The target was a DUF1488 domain-containing protein from Variovorax. The starting binder, an antibody Fv, was modelled against a site formed mainly by strands and neighbouring loops.

Target sequence: MFSEAIHCRDTETVRFAIYPDGFDGPRIIARISDDALHQIFAAPRDDASLAAACQAHFSRIEAKALERHHAAPQTAVLLDTVDFCTEAVAEMSVA

Starting Fv: VH: EVQLVQSGAEVKKPGASVKVSCKASGYTFTSHGIHWVRQAPGQGLEWIGGIFPSTGKAFYRRKFQGRVTMTADTSTSTVYMELSSLRSEDTAVYYCARVGQIGLPFHGPFDYWGQGTLVTVSS VL: DVQVTQSPSSLSASVGDRVTITCRSSQSLVDNDGNNDLSWYLHKPGKAPQLLIYDASNRASGVPDRFSGSGSGTDFTLTISSLQPEDFATYYCLQEYINPRTFGQGTKVEIK

Backbone model:
């Protein structure tokens, strides 16, 4: 078994893939922050629980990653708490 | 301890179907993809396809599309691969393999493998 | 489809030798996250394959440090720094950059 949170620990994210054009098309690697998994999806902060939360809620996480990718195809996809909370997004858009 | 235990060897005639099982234990079954790889006699390893047990979503190498079906039974922690319209060229050892988890159920290396199932197709 | 080609197809070596196996891909395996989507496996007759290296250079858990992976883009190398009796096997690289996943043809390492 991989304790494959090595890059996840360094970046505090869970890494996943989306396939905008299906499985035999381009694979886009995306990430979701440990904070988002903990705060939005109630994951404990250990590596296994964070990864499991990403899997358990994957349809919602995937949908948001696809949305971000389509809006800015040349920008890396990193999902954070603001991507899942309308009030959090409003609070962060002070600029 | 992670284990993948496969069903026993099968002998089939051309045109028949075979269904190989892969029972997983020692980890959260729904958290990892299970892929299938085969090796024909004297040949290298060939990827067939994979399934994510949590969603039942499967994908297949194009040459097997229409002949292969992968299913998962979460109540028994078992994945099945069924290959139909068998030909002599399908004689091989079939392995199931777990995708190592870093939040990538369909992407990543194969960290644990089943013991293999010999399928022999002969007239 | 992405093709990966291993070299050599076979080699003979003695215990203690340094062994180098190469894997060349028909296109770059660098994903949009900057990782090389290539893994290495050891396979003995009658046994299941065993993961050695993932993401081109990361050693899998429990794999001895005499195994190392290197390379980027299209050219990759597995190195065994001091061959041991249990290392006589066939080695495969696997690209997981794009489906279908494709294995190299294998490199058989035999005792001299």
């Amino acid at each position: 078994m991989f304790s494959e949170a090595i890059h996840c620990r360094d970046t505090e994210t869970v890494r996943f893939a989306i396939y905008p054009d299906g499985f035999d098309g381009p694979r886009i690697i995306a990430r979701i922050s440990d904070d988002a998994l903990h705060q939005i999806f109630a994951a404990p902060r250990d590596d296994a629980s964070l990864a499991a939360a990403c899997q358990a809620h994957f349809s919602r996480i995937e949908a948001k990653a696809l949305e971000r990718h389509h809006a800015a195809p040349q920008t890396a996809v990193l999902l954070d708490t603001v991507d899942f909370c309308t009030e959090a997004v409003a609070e962060m858009s002070v600029a | 301890e992670v284990q993948l235990v496969q069903s026993g060897a099968e002998v089939k005639k051309p045109g028949a179907s075979v269904k190989v099982s892969c029972k997983a234990s020692g980890y959260t079954f729904t958290s990892h993809g299970i892929h299938w790889v085969r090796q024909a006699p004297g040949q290298g390893l060939e990827w067939i396809g994979g399934i994510f047990p949590s969603t039942g979503k499967a994908f297949y190498r194009r040459k097997f599309q229409g002949r292969v079906t992968m299913t998962a039974d979460t109540s028994t922690s078992t994945v099945y691969m069924e290959l139909s319209s068998l030909r002599s060229e399908d004689t091989a050892v079939y392995y199931c393999a777990r995708v190592g988890q870093i939040g990538l159920p369909f992407h990543g290396p194969f960290d644990y493998w089943g013991q293999g199932t010999l399928v022999t197709v002969s007239s | 489809d992405v093709q990966v080609t291993q070299s050599p197809s076979s080699l003979s070596a003695s215990v203690g030798d340094r062994v180098t196996i190469t894997c060349r891909s028909s296109q770059s395996l660098v994903d949009n996250d900057g990782n090389n989507d290539l893994s290495w496996y050891l396979h003995k007759p009658g046994k299941a394959p065993q993961l050695l290296i993932y993401d081109a250079s990361n050693r899998a858990s429990g794999v001895p440090d005499r195994f190392s992976g290197s390379g980027s883009g299209t050219d990759f190398t597995l190195t065994i720094s001091s061959l041991q009796p249990e290392d006589f096997a066939t080695y495969y690289c696997l690209q997981e950059y794009i489906n279908p996943r494709t294995f190299g043809q294998g490199t058989k390492v035999e005792i001299k």

All structures and effects came from computational prediction, and none was confirmed by experiment. Numbering is sequential along each chain; binder residues are marked VH or VL, and unmarked residues belong to the target. Each trial was compared with the template, the best design at that point.

Trial 1 made VL N32->Y in CDR-L1, where asparagine lay against I28 and I29 and hydrogen-bonded to the I29 backbone. The mutation was expected to reduce affinity. No reliable binding mode emerged, possibly because tyrosine could not reproduce that short-range bond.

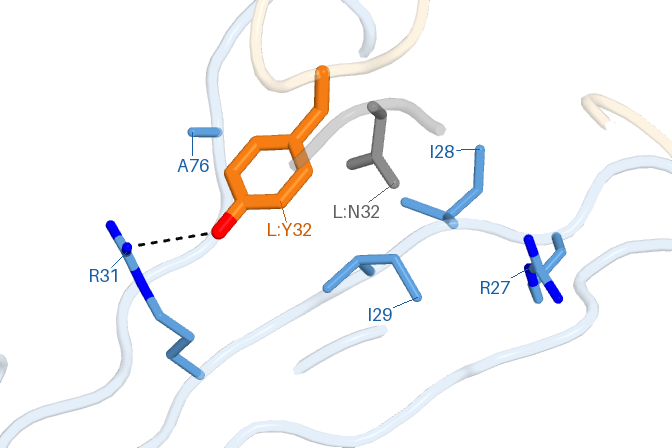
VL N32->Y near I28, I29 and R31, with the old side chain gray, the new one orange and target residues blue. Here and below, any dashes link polar atoms that lie close in one sampled model; the discussion ignores those that don't recur across predictions.

Trial 2 introduced VH G100->S/I102->S in CDR-H3; the glycine had no persistent target contact, and the isoleucine only grazed R15. Predicted affinity was essentially unchanged, and the template was kept. Although VH F59 gained contact with D24, neither serine engaged the target, which probably explained the indifference.

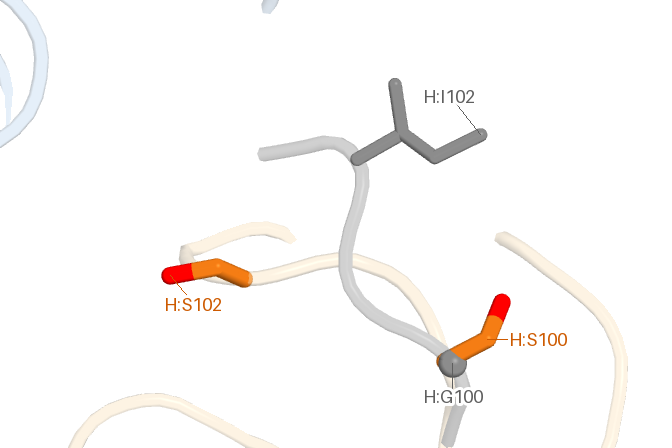
VH G100->S/I102->S, with no target residue near enough to draw.

In trial 3, VH L104->I/VL N32->G replaced a CDR-H3 leucine resting on R15, F16 and A17, along with the asparagine bonded to I29. Reduced affinity was expected. The complex could not be modelled reliably; losing the asparagine was a plausible cause, given trial 1, but the mutations were not separated.

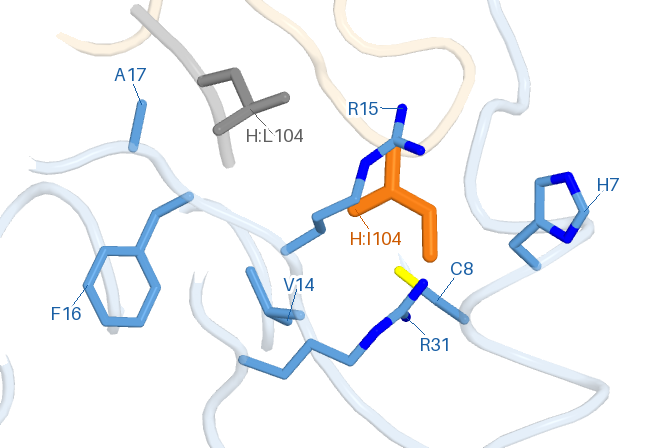
VH L104->I overlaid on the template pose beside R15, F16 and A17.

Trial 4 tested VL N35->D at a CDR-L1 position that brushed R15. Expected affinity stayed level, so the mutation was not retained. Aspartate found no lasting partner, suggesting that its charge lay too far out to pair with the arginine.

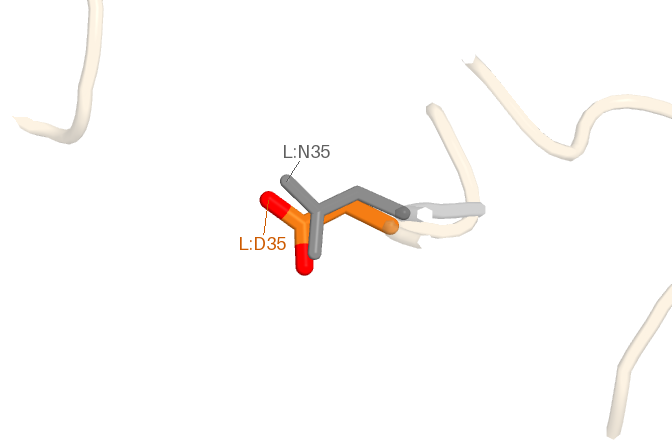
VL N35->D, with no target residue within drawing range.

Trial 5 made VH F52->L in CDR-H2, where phenylalanine had marginal contact with Q55. This was expected to enhance affinity, and the variant became the template. Leucine settled against F2 and E4, while VH L104 also reached E4 and the VH H107 backbone hydrogen-bonded to it. The smaller side chain may have made room for the target's N-terminal segment.

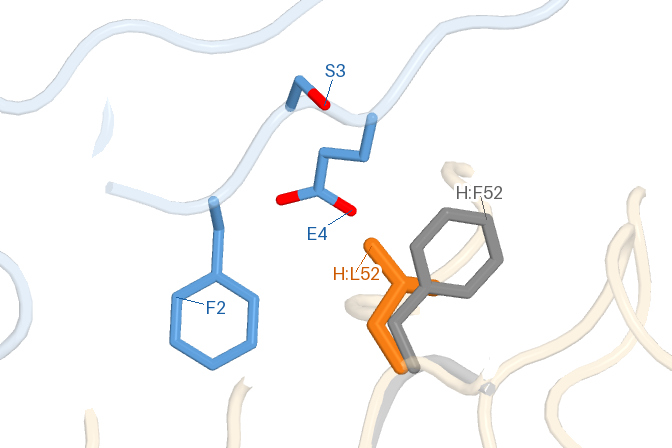
VH F52->L beside F2, S3 and E4.

Trial 6 combined VH K57->I/F106->V. Both original residues touched F2, and the CDR-H3 phenylalanine also met E4 through packing and a backbone hydrogen bond. The pair was expected to reduce affinity. Isoleucine instead contacted M1 and F23, valine contacted Y19 and F23, and CDR-H3 lost packing on A5, I6 and R15. A poorer hold on the N-terminal segment was a likely cause.

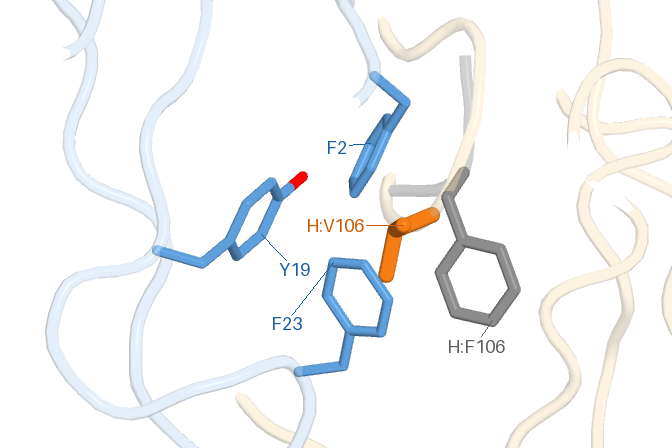
VH F106->V with F2, Y19 and F23.

Trial 7 introduced VH A58->G/F59->Y in CDR-H2, where alanine skimmed F2 and phenylalanine lay against F2 and F23. Enhanced affinity was expected, and both mutations were carried forward. Tyrosine preserved the ring contacts and hydrogen-bonded to D24, while VL N99 gained packing on F23. Either the hydroxyl or the flexibility of glycine, still scarcely touching F2, could have contributed.

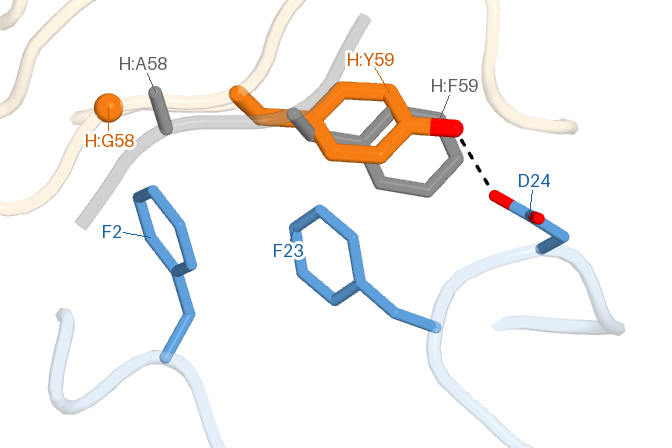
VH A58->G/F59->Y near F2, F23 and D24.

Trial 8 made VH L104->F/H107->F. The leucine contacted E4, R15 and F16; the histidine hydrogen-bonded to E4 and Y19 and lay against E4, F23 and R27. The combination was expected to reduce affinity sharply. VH F104 only grazed A17, VH F107 sat on A17, R27 and I29, and neighbouring residues lost packing on E4, A5 and I6. Added bulk and lost hydrogen bonding probably displaced CDR-H3.

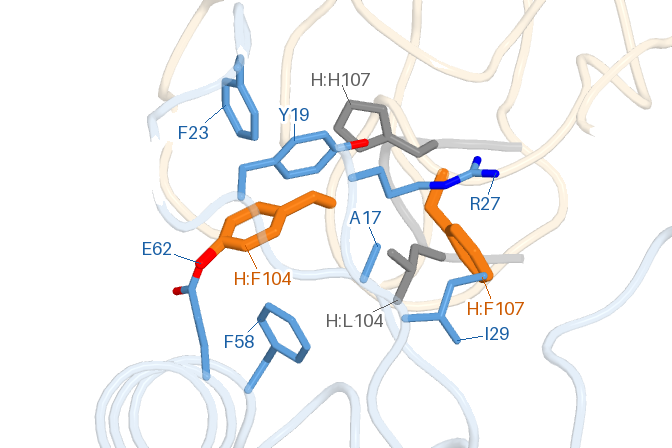
VH L104->F/H107->F among A17, Y19, F23, R27 and I29.

Trial 9 applied VH L104->F alone to the leucine contacting E4, R15 and F16. It was expected to reduce affinity, though less severely than the pair, implying an additional cost from replacing the histidine. The ring spread over R15, F16, A17, R27 and I29, but the binder shifted and VH L52 left F2 and E4. The ring apparently did not fit the original arrangement.

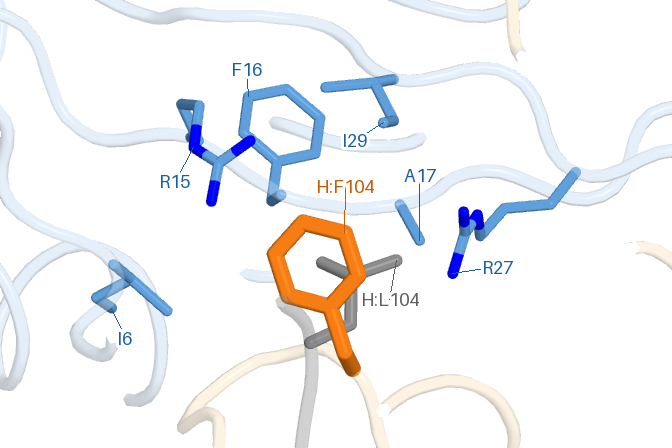
VH L104->F with R15, F16, A17, R27 and I29.

In trial 10, VH H107->F/VL N99->F replaced the histidine bonded to E4 and Y19 and a CDR-L3 asparagine that touched F23 and bonded to its backbone. Expected affinity was reduced. VH F107 kept similar neighbours without the hydrogen bonds, VL F99 hardly reached F23, and VH Y59 lost its bond to D24. Nonpolar rings seemed poor substitutes for these polar groups.

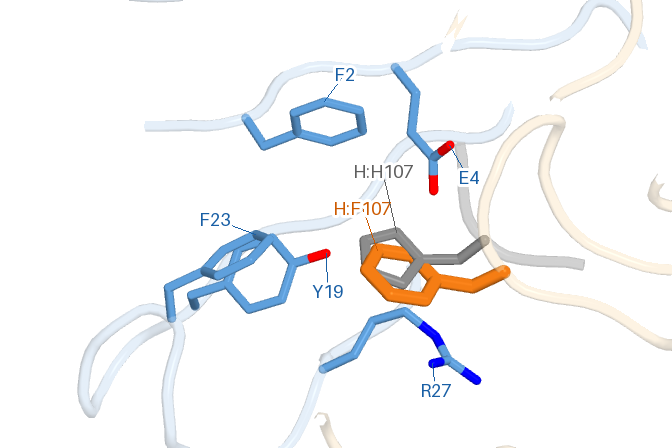
VH H107->F surrounded by E4, Y19, F23 and R27.

Trial 11 tested VH F106->H, where phenylalanine rested on F2 and bonded to E4 through its backbone. A large reduction in affinity was expected. The binder moved, histidine contacted F23, and VH P105 lost A5 and I6. A smaller, more polar ring was presumably less suited to holding F2.

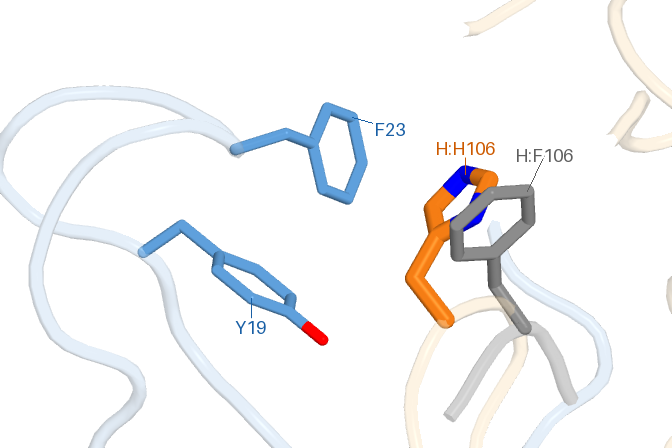
VH F106->H near Y19 and F23.

Trial 12 combined VH Y59->F/G103->K. The tyrosine contacted F2 and F23 and bonded to D24, while the CDR-H3 glycine brushed I6 and R15. Together the mutations were expected to enhance affinity, and both entered the template. Phenylalanine kept F23, the lysine backbone hydrogen-bonded to R15, and VL Y97 gained packing on R27. Replacing glycine may have steadied the loop, although neither mutation was isolated; the D24 bond appeared dispensable.

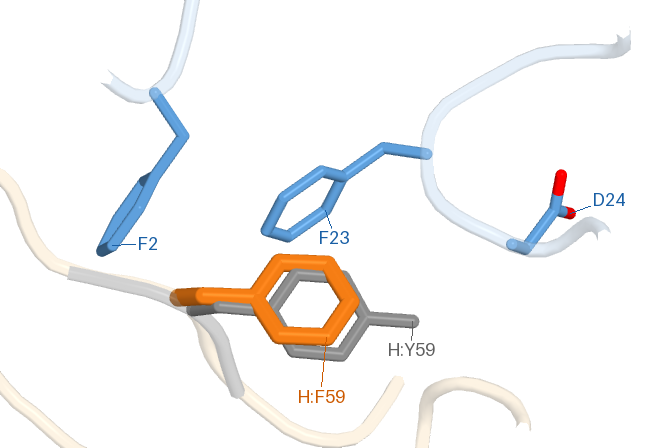
VH Y59->F beside F2, F23 and D24.

Trial 13 made VH F59->V, replacing the ring that lay on F23. This was expected to reduce affinity. Valine touched both F2 and F23, but VL Y97 lost its hold on P26 and R27, suggesting that an aromatic residue here helped position the neighbouring CDR-L3.

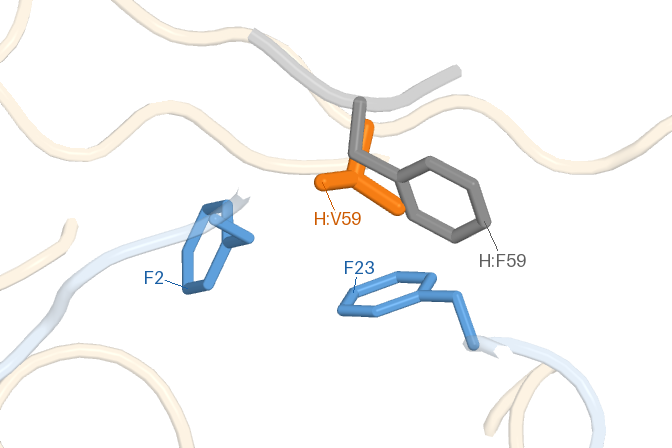
VH F59->V with F2 and F23.

Trial 14 introduced VH I102->Y/VL I98->G. The VH isoleucine bonded to R15 through its backbone, and the VL isoleucine, in CDR-L3, covered G25 and P26. Affinity was expected to be greatly reduced. Tyrosine made only glancing contact with R15, and glycine had no stable partner. Losing support at separate parts of the site probably mattered, though the share of each was unresolved.

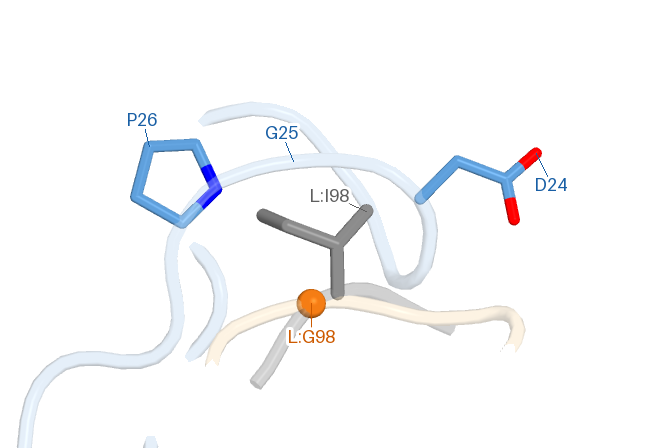
VL I98->G beside D24, G25 and P26.

In trial 15, VH F106->N replaced the phenylalanine that contacted F2 and E4. The mutation was expected to reduce affinity markedly. Asparagine only skimmed E4, Y19 and R27, and VH H107 lost its backbone bond to E4. Like valine and histidine, it failed to retain F2, consistent with a need for a large hydrophobic ring.

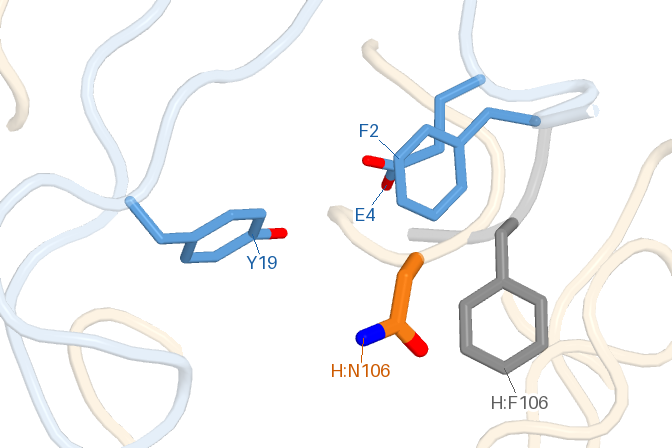
VH F106->N near F2, E4 and Y19.

Trial 16 made VL N99->L at the asparagine bonded to the F23 backbone. Reduced affinity was expected. Leucine still touched F23 but could not form the hydrogen bond, and VH H107 lost contacts with E4. As with phenylalanine in trial 10, the missing amide was a likely explanation.

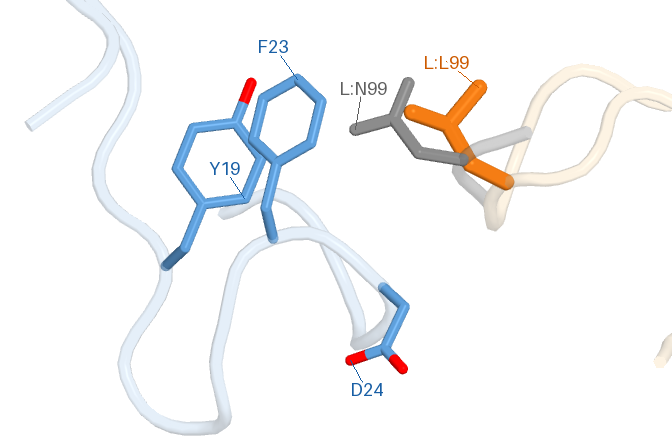
VL N99->L with Y19, F23 and D24.

Trial 17 tested VH K57->S, where the CDR-H2 lysine leaned on F2. No appreciable change in affinity was expected, and the template stood. Serine maintained the contact, so neither length nor positive charge appeared necessary.

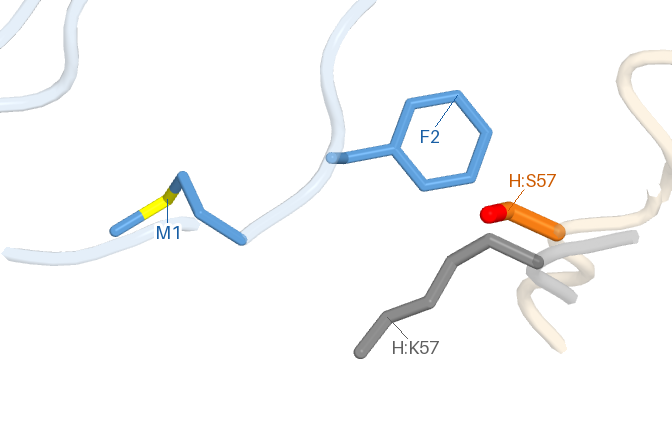
VH K57->S beside M1 and F2.

The best design overall was that of trial 12, which differed from the start by VH F52->L/A58->G/G103->K. Its interface was modelled with confidence, and its expected affinity was greatly enhanced over the start.

Final Fv: VH: EVQLVQSGAEVKKPGASVKVSCKASGYTFTSHGIHWVRQAPGQGLEWIGGILPSTGKGFYRRKFQGRVTMTADTSTSTVYMELSSLRSEDTAVYYCARVGQIKLPFHGPFDYWGQGTLVTVSS VL: DVQVTQSPSSLSASVGDRVTITCRSSQSLVDNDGNNDLSWYLHKPGKAPQLLIYDASNRASGVPDRFSGSGSGTDFTLTISSLQPEDFATYYCLQEYINPRTFGQGTKVEIK

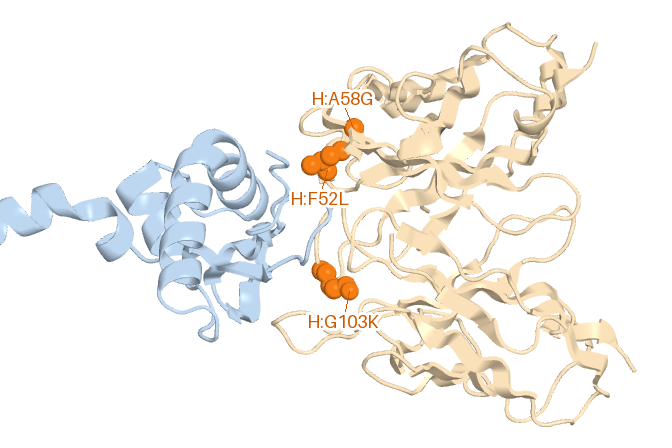
The final complex, with the target pale blue, the binder pale orange and side chains differing from the start as orange spheres.

Overall, the predictions favored a binder that held the target's N-terminal segment together with its strands and the F23 loop. Hydrophobic contacts were best supplied by leucine at VH 52 and phenylalanine at VH 106 against F2, leucine at VH 104 against R15 and F16, and an aromatic ring at VH 59 against F23. Paired mutations gave less direct support for VH G58, VH K103, VH I102 and VL I98. The preferred polar groups were histidine at VH 107 for E4 and Y19, and asparagines at VL 32 and VL 99 for the target backbone. The acidic VL D33, VL D37 and VL E96 paired with R31 or R27 but were never varied, whereas VL 35 tolerated aspartate and VH 57 serine. The predictions disfavored phenylalanine at VH 52 or VH 104, smaller or polar residues at VH 106, and trading hydrogen-bonding side chains for nonpolar bulk.